Designing a nanobody against a Crinkler effector domain

How can a binder grip a surface that is mostly loops and crowded with aspartates? Carboxylates are costly to pull out of water unless they find new partners, and the nonpolar patches between them are small. This is the problem posed by a site on a Crinkler effector protein N-terminal domain-containing protein from Glomeraceae. All structures and binding outcomes here are computed, and none has been checked by experiment.

Target sequence: MSNIAPTGALWCIIRENRSIFKITIGADNDLIDLRNVIKNVKPNYFANVDADELILWRTNVASNILRNKETAIEPYLNEKLEDPADTVGNTFQNVVGNNIRVIVGVPVTDFS

Starting nanobody sequence: EVQLVESGGGLVQAGGSLRLSCAASGFTLSSSSVTWYRQAPGKEREWVAAIAFNGRLFYADSVKGRFTISRDNSKNTVYLQMNSLKPEDTAVYYCNVNGRIAPNIFEKYWGQGTQVTVSS

Modelled complex:
Amino acid sequence: MSNIAPTGALWCIIRENRSIFKITIGADNDLIDLRNVIKNVKPNYFANVDADELILWRTNVASNILRNKETAIEPYLNEKLEDPADTVGNTFQNVVGNNIRVIVGVPVTDFS
Amino acid sequence: EVQLVESGGGLVQAGGSLRLSCAASGFTLSSSSVTWYRQAPGKEREWVAAIAFNGRLFYADSVKGRFTISRDNSKNTVYLQMNSLKPEDTAVYYCNVNGRIAPNIFEKYWGQGTQVTVSS
């Protein structure tokens, strides 16, 4: 059985509270697997949100830009990841350094 | 040149069946993921069925049990078998291919779409 090398670290930010965290995931994992890994790294924050309810956007932005909560995040929400058959390797290319690559949100109606 | 051609759409009565095809040229579908999307007038485009490069299958809840996606690598073609069609399935259907075109270069390709109309 051939081994698939991991993609390495993907840096994520939670849209609602700007919490930044790192995950490790393989290049052949699909975006459903990505949602599950994200939920498992932040199980308390996402306790009442199923992994398949997570909203994901692709980005590539220096973390210090989004760490500043006075920076609006909405301009970075332009590449929603909806296709379940996409893979991490097809979606995230040239993953080096610590730029934020994934923005994670929850459905708004869950908290109203 | 990379091309995707959807075919097989048409007018069908509710309860009927259609088989859509997405034929690729200029690259090999066996190393790609293929997703069928549909868009009805005035609505956002939505995915309905997908087949990953490793053969993993995905279906939206609205089509589970009625639609079947499959791939024929010898014809470089992906099919969407649509059974038990409902008027709500009326839409333009698009195939979307996420293909590797060079080492570390991936692109998404869209076809022109094929109309499916389901009359009651």

Numbering is sequential along each chain, with no antibody scheme. Substituted residues belong to the binder, and the residues they touch belong to the target. Each round is compared with the working design, the best so far, which changes only where stated.

Round 1 changes phenylalanine 58 to tryptophan and phenylalanine 106 to asparagine. Phe58 in CDR2 rests on target Ile32, Pro84 and Ala85, and Phe106 in CDR3 on Gly89 and Asn90. What happens?

Result: Computed binding goes down sharply, and no reliable complex emerges. Tryptophan may be too bulky, or asparagine a poor replacement for a flat nonpolar face.

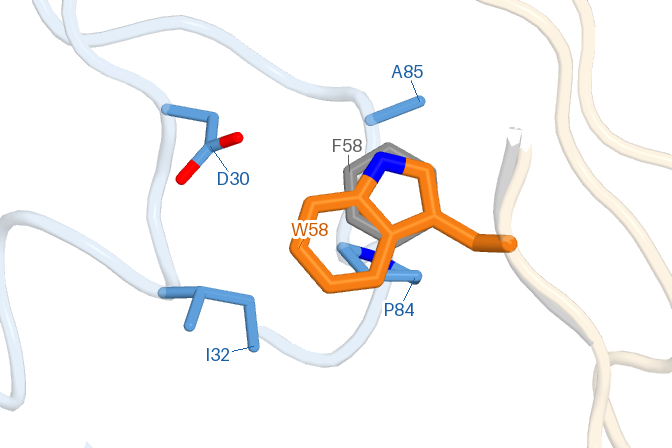
Phenylalanine 58 to tryptophan, overlaid on the earlier pose near Ile32, Pro84 and Ala85, with the old side chain gray, the new one orange and target residues blue. These views use one predicted model apiece and draw its polar contacts as dashes; the text counts only contacts that most of the models share.

Round 2 changes phenylalanine 53 to lysine and phenylalanine 106 to glutamine. Phe53 in CDR2 lies against target Asp28, and Phe106 against Gly89 and Asn90. Can polar side chains replace these rings?

Result: The variant is less likely to bind, by the model, and its placement is uncertain. Lost nonpolar packing at either position could be responsible.

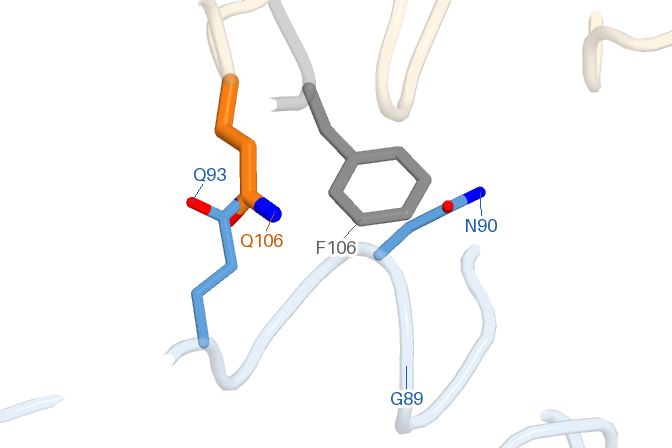
Phenylalanine 106 to glutamine, overlaid on the earlier pose near Gly89, Asn90 and Gln93.

Round 3 changes serine 33 to threonine and asparagine 104 to threonine. Ser33 in CDR1 touches target Ala85 and hydrogen-bonds to its backbone, while Asn104 in CDR3 has no stable partner. How do the threonines fare?

Result: Computed binding falls steeply, with no dependable pose. An extra methyl may crowd Ala85, though position 104 could contribute.

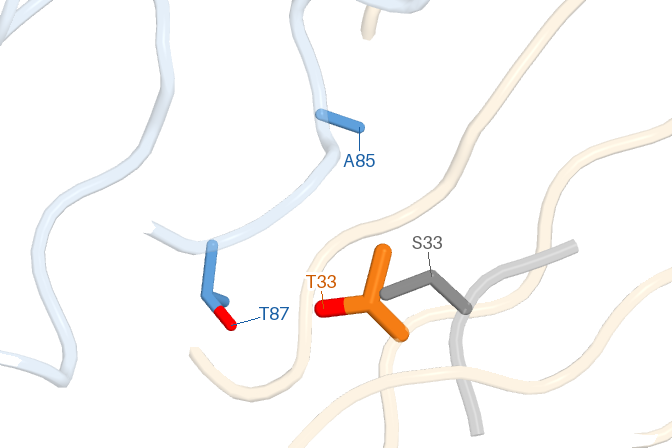
Serine 33 to threonine, beside Ala85 and Thr87.

Round 4 changes asparagine 54 to lysine and phenylalanine 58 to tyrosine. Asn54 in CDR2 makes no lasting contact, and Phe58 covers target Ile32, Pro84 and Ala85. What do a charge and a hydroxyl do?

Result: Computed binding goes up, and this becomes the working design. Tyr58 keeps the ring's packing and adds a hydrogen bond to Asp30, while Lys54 brushes Asp28 and Asn29. Both plausibly suit the acidic surface.

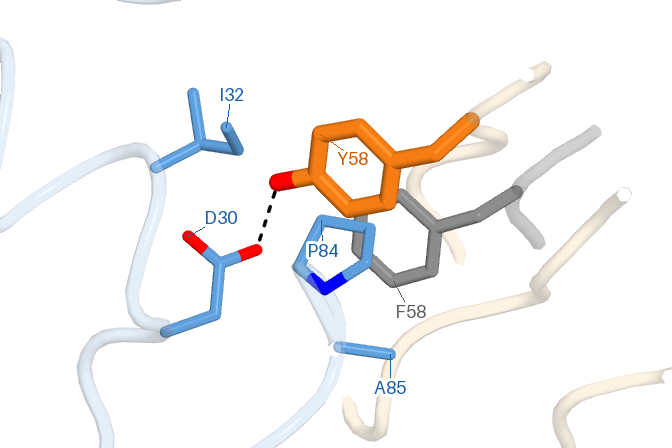
Phenylalanine 58 to tyrosine, among Asp30, Ile32, Pro84 and Ala85.

Round 5 changes tyrosine 58 to valine and lysine 108 to glutamine. Tyr58 bonds to target Asp30 and covers the nonpolar patch, and Lys108 in CDR3 forms a salt bridge with Asp86. What follows?

Result: The model rates binding less likely. Val58 reaches only Ile32 and Pro84, Gln108 has no regular partner, and binder Asn98 loses a hydrogen bond to Asp86. New packing elsewhere in CDR2 apparently cannot compensate.

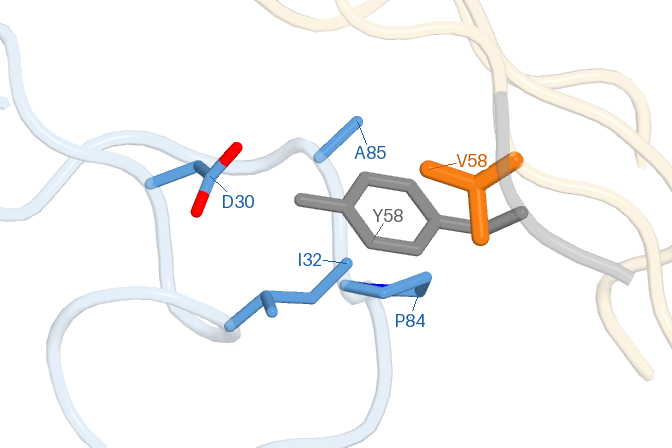
Tyrosine 58 to valine, near Asp30, Ile32, Pro84 and Ala85.

Round 6 changes lysine 54 to arginine and asparagine 104 to glycine. Lys54 grazes target Asp28 and Asn29, and Asn104 has no fixed partner. Does the balance shift?

Result: Computed binding holds about level. Arg54 pairs with Asp33 and the Gly104 backbone bonds to Asp28, but binder Arg56 loses its salt bridges to Asp30 and Asp33. One arginine seems to take over from the other.

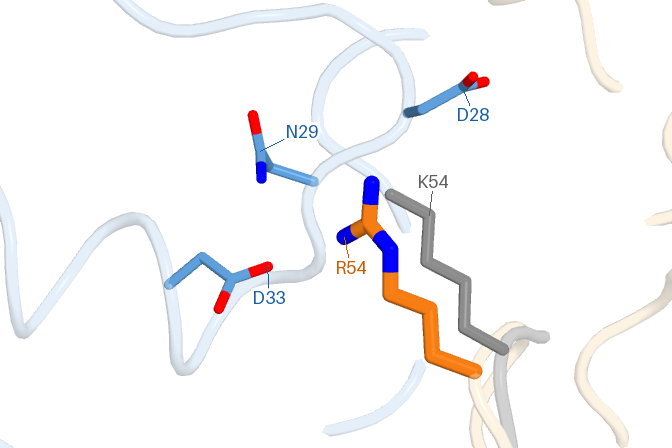
Lysine 54 to arginine, near Asp28, Asn29 and Asp33.

Round 7 changes alanine 52 to serine and phenylalanine 53 to leucine. Ala52 just reaches target Asp30 and Ala85, and Phe53 leans on Asp28. How does this reshaping of CDR2 fare?

Result: This variant is more likely to bind, by the model, and becomes the working design. Ser52 sits against Asp30 and Ala85, and Leu53 touches Thr87 as well as Asp28. Together they probably fit more closely between the target's loops.

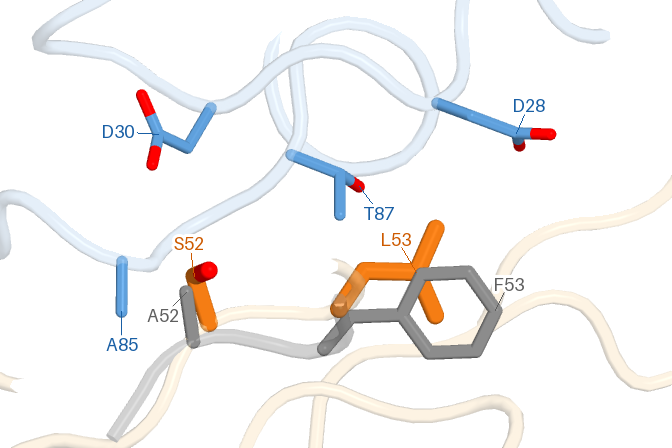
Alanine 52 to serine and phenylalanine 53 to leucine, with Asp28, Asp30, Ala85 and Thr87.

Round 8 changes serine 52 to aspartate and arginine 100 to leucine. Ser52 contacts target Asp30 and Ala85, and Arg100 in CDR3 pairs with Asp28. What is the effect?

Result: Computed binding drops a long way. Asp52 brings a negative charge close to Asp30, and Leu100 holds no contact. Repulsion and the missing salt bridge probably outweigh a new pairing of binder Lys54 with Asp33.

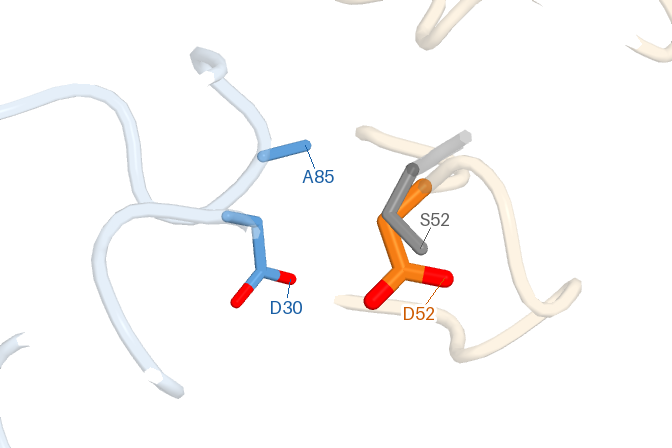
Serine 52 to aspartate, beside Asp30 and Ala85.

Round 9 changes lysine 54 to threonine and lysine 108 to tyrosine. Lys54 skims target Asp28, Asn29 and Asp33, and Lys108 pairs with Asp86. Can hydroxyls stand in for charges?

Result: Computed binding goes down. Thr54 makes no consistent contact, although Tyr108 hydrogen-bonds to Asp86 and lies against Asn90. Removing two positive charges likely weakens attraction to the site.

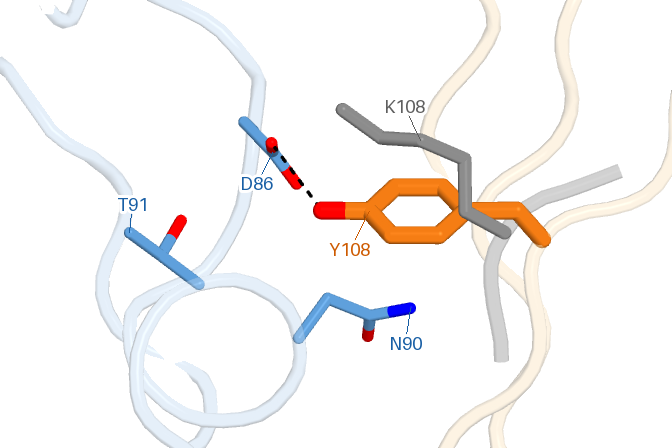
Lysine 108 to tyrosine, near Asp86, Asn90 and Thr91.

Round 10 changes tyrosine 58 to isoleucine and asparagine 104 to leucine. Tyr58 spans target Asp30 and the nonpolar patch, and Asn104 now has a backbone hydrogen bond with Ala5. How do aliphatic side chains compare?

Result: Binding becomes less likely, by the model. Ile58 covers Ile32, Pro84 and Ala85 but loses Asp30, while Leu104 only grazes Asn3 and Ile4. The two lost hydrogen bonds may explain the decline.

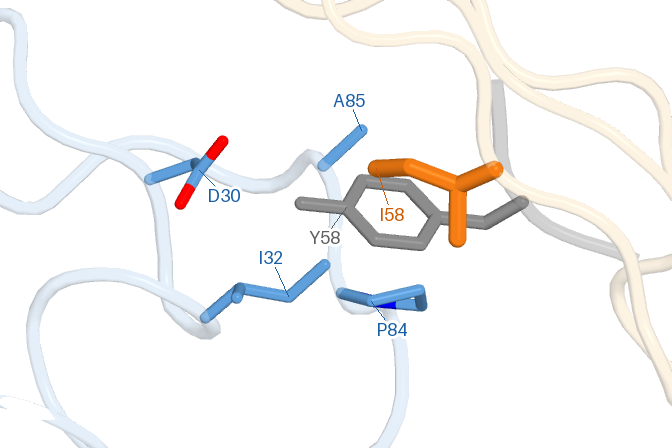
Tyrosine 58 to isoleucine, among Asp30, Ile32, Pro84 and Ala85.

Round 11 changes arginine 100 to lysine and glutamate 107 to aspartate. Arg100 pairs with target Asp28, and Glu107 in CDR3 lightly touches Asn3 and Asn90. Does shape matter when charge is kept?

Result: Computed binding is essentially unchanged. Lys100 preserves the salt bridge, and Asp107 loses contacts that were already faint. Either positive residue seems adequate opposite Asp28.

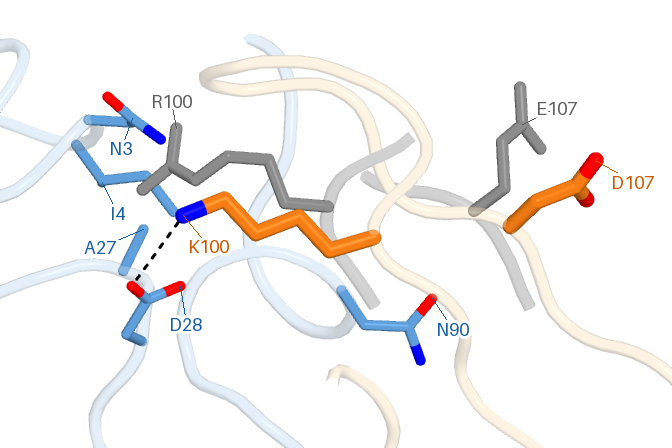
Arginine 100 to lysine and glutamate 107 to aspartate, with Asn3, Asp28 and Asn90.

Round 12 changes alanine 50 to leucine and glycine 99 to alanine. Ala50 in CDR2 just meets target Asp83 and Ala85, and Gly99 in CDR3 just meets Asn90. What does added bulk do?

Result: The variant is far less likely to bind, by the model, which cannot place it reliably. There may be little spare room, or CDR3 may need glycine's flexibility.

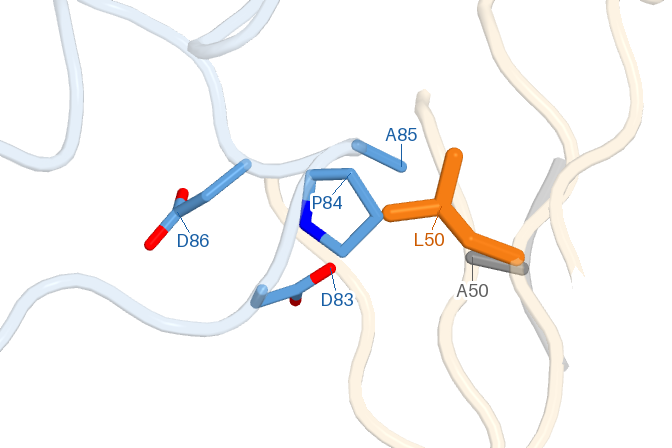
Alanine 50 to leucine, overlaid on the earlier pose near Asp83, Pro84, Ala85 and Asp86.

Round 13 changes asparagine 104 to tryptophan and lysine 108 to glutamine. Asn104 bonds through its backbone to target Ala5, and Lys108 pairs with Asp86. How does this exchange turn out?

Result: Computed binding declines. Trp104 spreads over a patch including Pro6, Ala27, Val88 and Val95, but Gln108 only brushes Asn90, and binder Ser33 leaves Ala85. The new packing seems not to repay these losses.

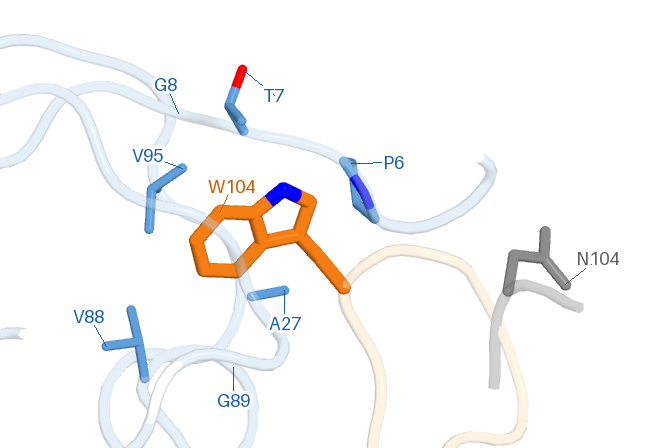
Asparagine 104 to tryptophan, with the old binder overlaid on the new pose, near Pro6, Ala27, Val88 and Val95.

Round 14 changes serine 33 to arginine and arginine 56 to glycine. Ser33 bonds to the backbone of target Ala85, and Arg56 in CDR2 pairs with Asp33. Can the charge be relocated?

Result: Computed binding plunges, leaving no trustworthy pose. Arginine is probably too large beside Ala85, and glycine cannot supply a salt bridge.

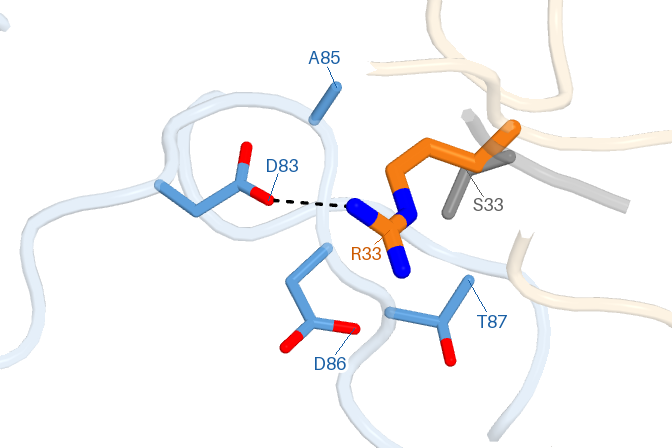
Serine 33 to arginine, near Asp83, Ala85, Asp86 and Thr87.

Round 15 changes serine 33 to proline and threonine 35 to leucine. These CDR1 residues hydrogen-bond to the target's Ala85 backbone and Asp83, respectively. What happens without their hydroxyls?

Result: The model finds binding much less likely and settles on no clear complex. Proline may distort the backbone, and leucine may bury Asp83 without offering it a hydrogen bond.

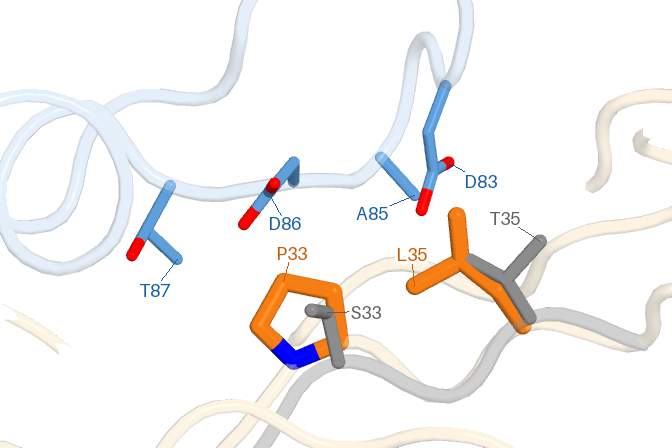
Serine 33 to proline and threonine 35 to leucine, overlaid on the earlier pose near Asp83 and Ala85.

Round 16 changes threonine 35 to phenylalanine and arginine 56 to alanine. Thr35 bonds to target Asp83, and Arg56 pairs with Asp33. How do nonpolar replacements fare?

Result: Computed binding goes down heavily, and the pose is unresolved. Two carboxylates presumably lose partners, and the ring may also crowd Asp83.

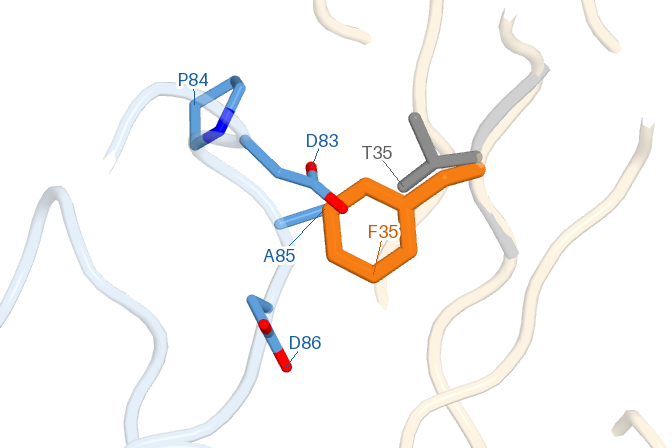
Threonine 35 to phenylalanine, overlaid on the earlier pose near Asp83, Pro84, Ala85 and Asp86.

Round 17 changes asparagine 104 to glycine and glutamate 107 to aspartate. Asn104 has its backbone bond with target Ala5, and Glu107 skims Asn3 and Asn90. What does shortening them do?

Result: The variant is about as likely to bind, by the model. Gly104 has no lasting contact and Asp107 grazes Asn90, suggesting that the original contacts, including the Ala5 bond, contribute little.

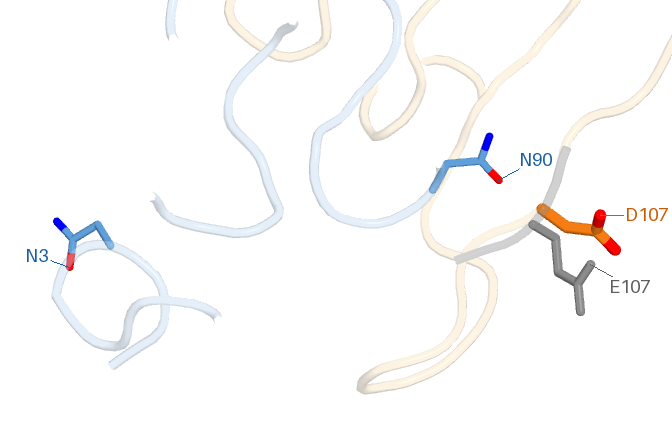
Glutamate 107 to aspartate, near Asn3 and Asn90.

Round 18 changes arginine 56 to asparagine and arginine 100 to asparagine. The arginines pair with target Asp33 and Asp28, respectively. Can neutral amides do their work?

Result: Computed binding falls. Asn56 only just reaches Asp30 and Asp33, and Asn100 has no stable contact. The amides probably lack the necessary reach and charge.

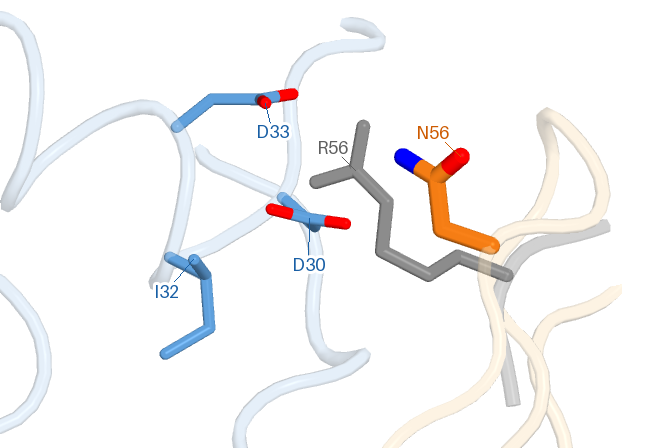
Arginine 56 to asparagine, near Asp30, Ile32 and Asp33.

Round 19 changes serine 31 to asparagine and serine 33 to alanine. Ser31 in CDR1 has no regular partner, while Ser33 touches target Ala85 and bonds to its backbone. What is the outcome?

Result: Computed binding goes up, making this the working design. Ala33 still rests on Ala85, Asn31 stays unengaged, and binder Asn98 gains a hydrogen bond to Thr87. Small size may matter more than a hydroxyl at position 33, though neither substitution is tested alone.

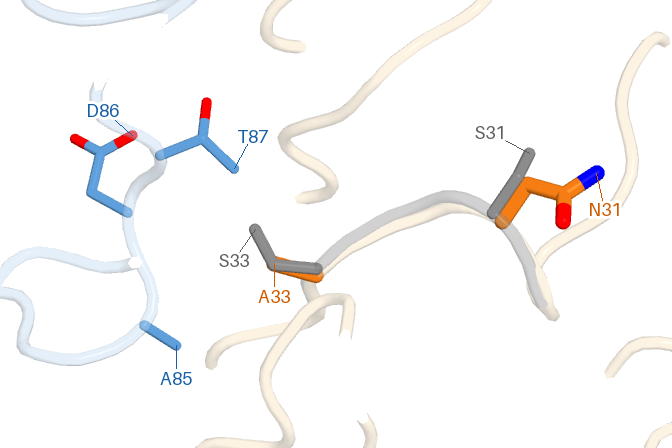
Serine 33 to alanine and serine 31 to asparagine, with Ala85, Asp86 and Thr87.

The round 19 design is the best overall, with a confidently modelled interface and far better computed binding than the start. It carries forward binder Asn31, Ala33, Ser52, Leu53, Lys54 and Tyr58.

Final sequence: EVQLVESGGGLVQAGGSLRLSCAASGFTLSNSAVTWYRQAPGKEREWVAAISLKGRLYYADSVKGRFTISRDNSKNTVYLQMNSLKPEDTAVYYCNVNGRIAPNIFEKYWGQGTQVTVSS

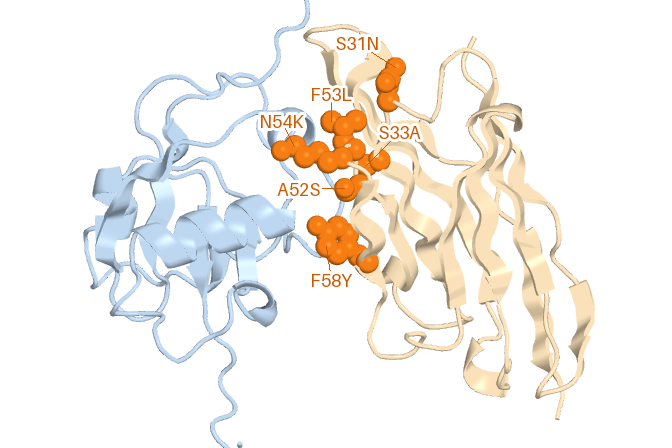
The final complex, with the target pale blue, the binder pale orange and side chains that differ from the start as orange spheres.

The predictions favor a binder that supplies partners for this target's aspartates, though paired substitutions leave individual contributions uncertain. Positive side chains suit binder position 56 opposite target Asp30 and Asp33, position 100 opposite Asp28, position 108 opposite Asp86, and position 54 nearby. Binder Thr35 and framework Tyr37 hydrogen-bond to Asp83, and Asn98 to Asp86 and Thr87.

For packing, they favor tyrosine at 58, covering target Ile32, Pro84 and Ala85 while bonding to Asp30, alongside framework Trp47 on Glu82 to Pro84. Binder Leu53 lies against Asp28 and Thr87, and Phe106 against Gly89 and Asn90. Small residues suit positions 33, 50 and 52 around Ala85, as does glycine at 99 near Asn90. The predictions argue against bulk in these spots, negative charge beside Asp30, polar replacements at 106, nonpolar ones at 35, and giving up salt bridges for extra packing.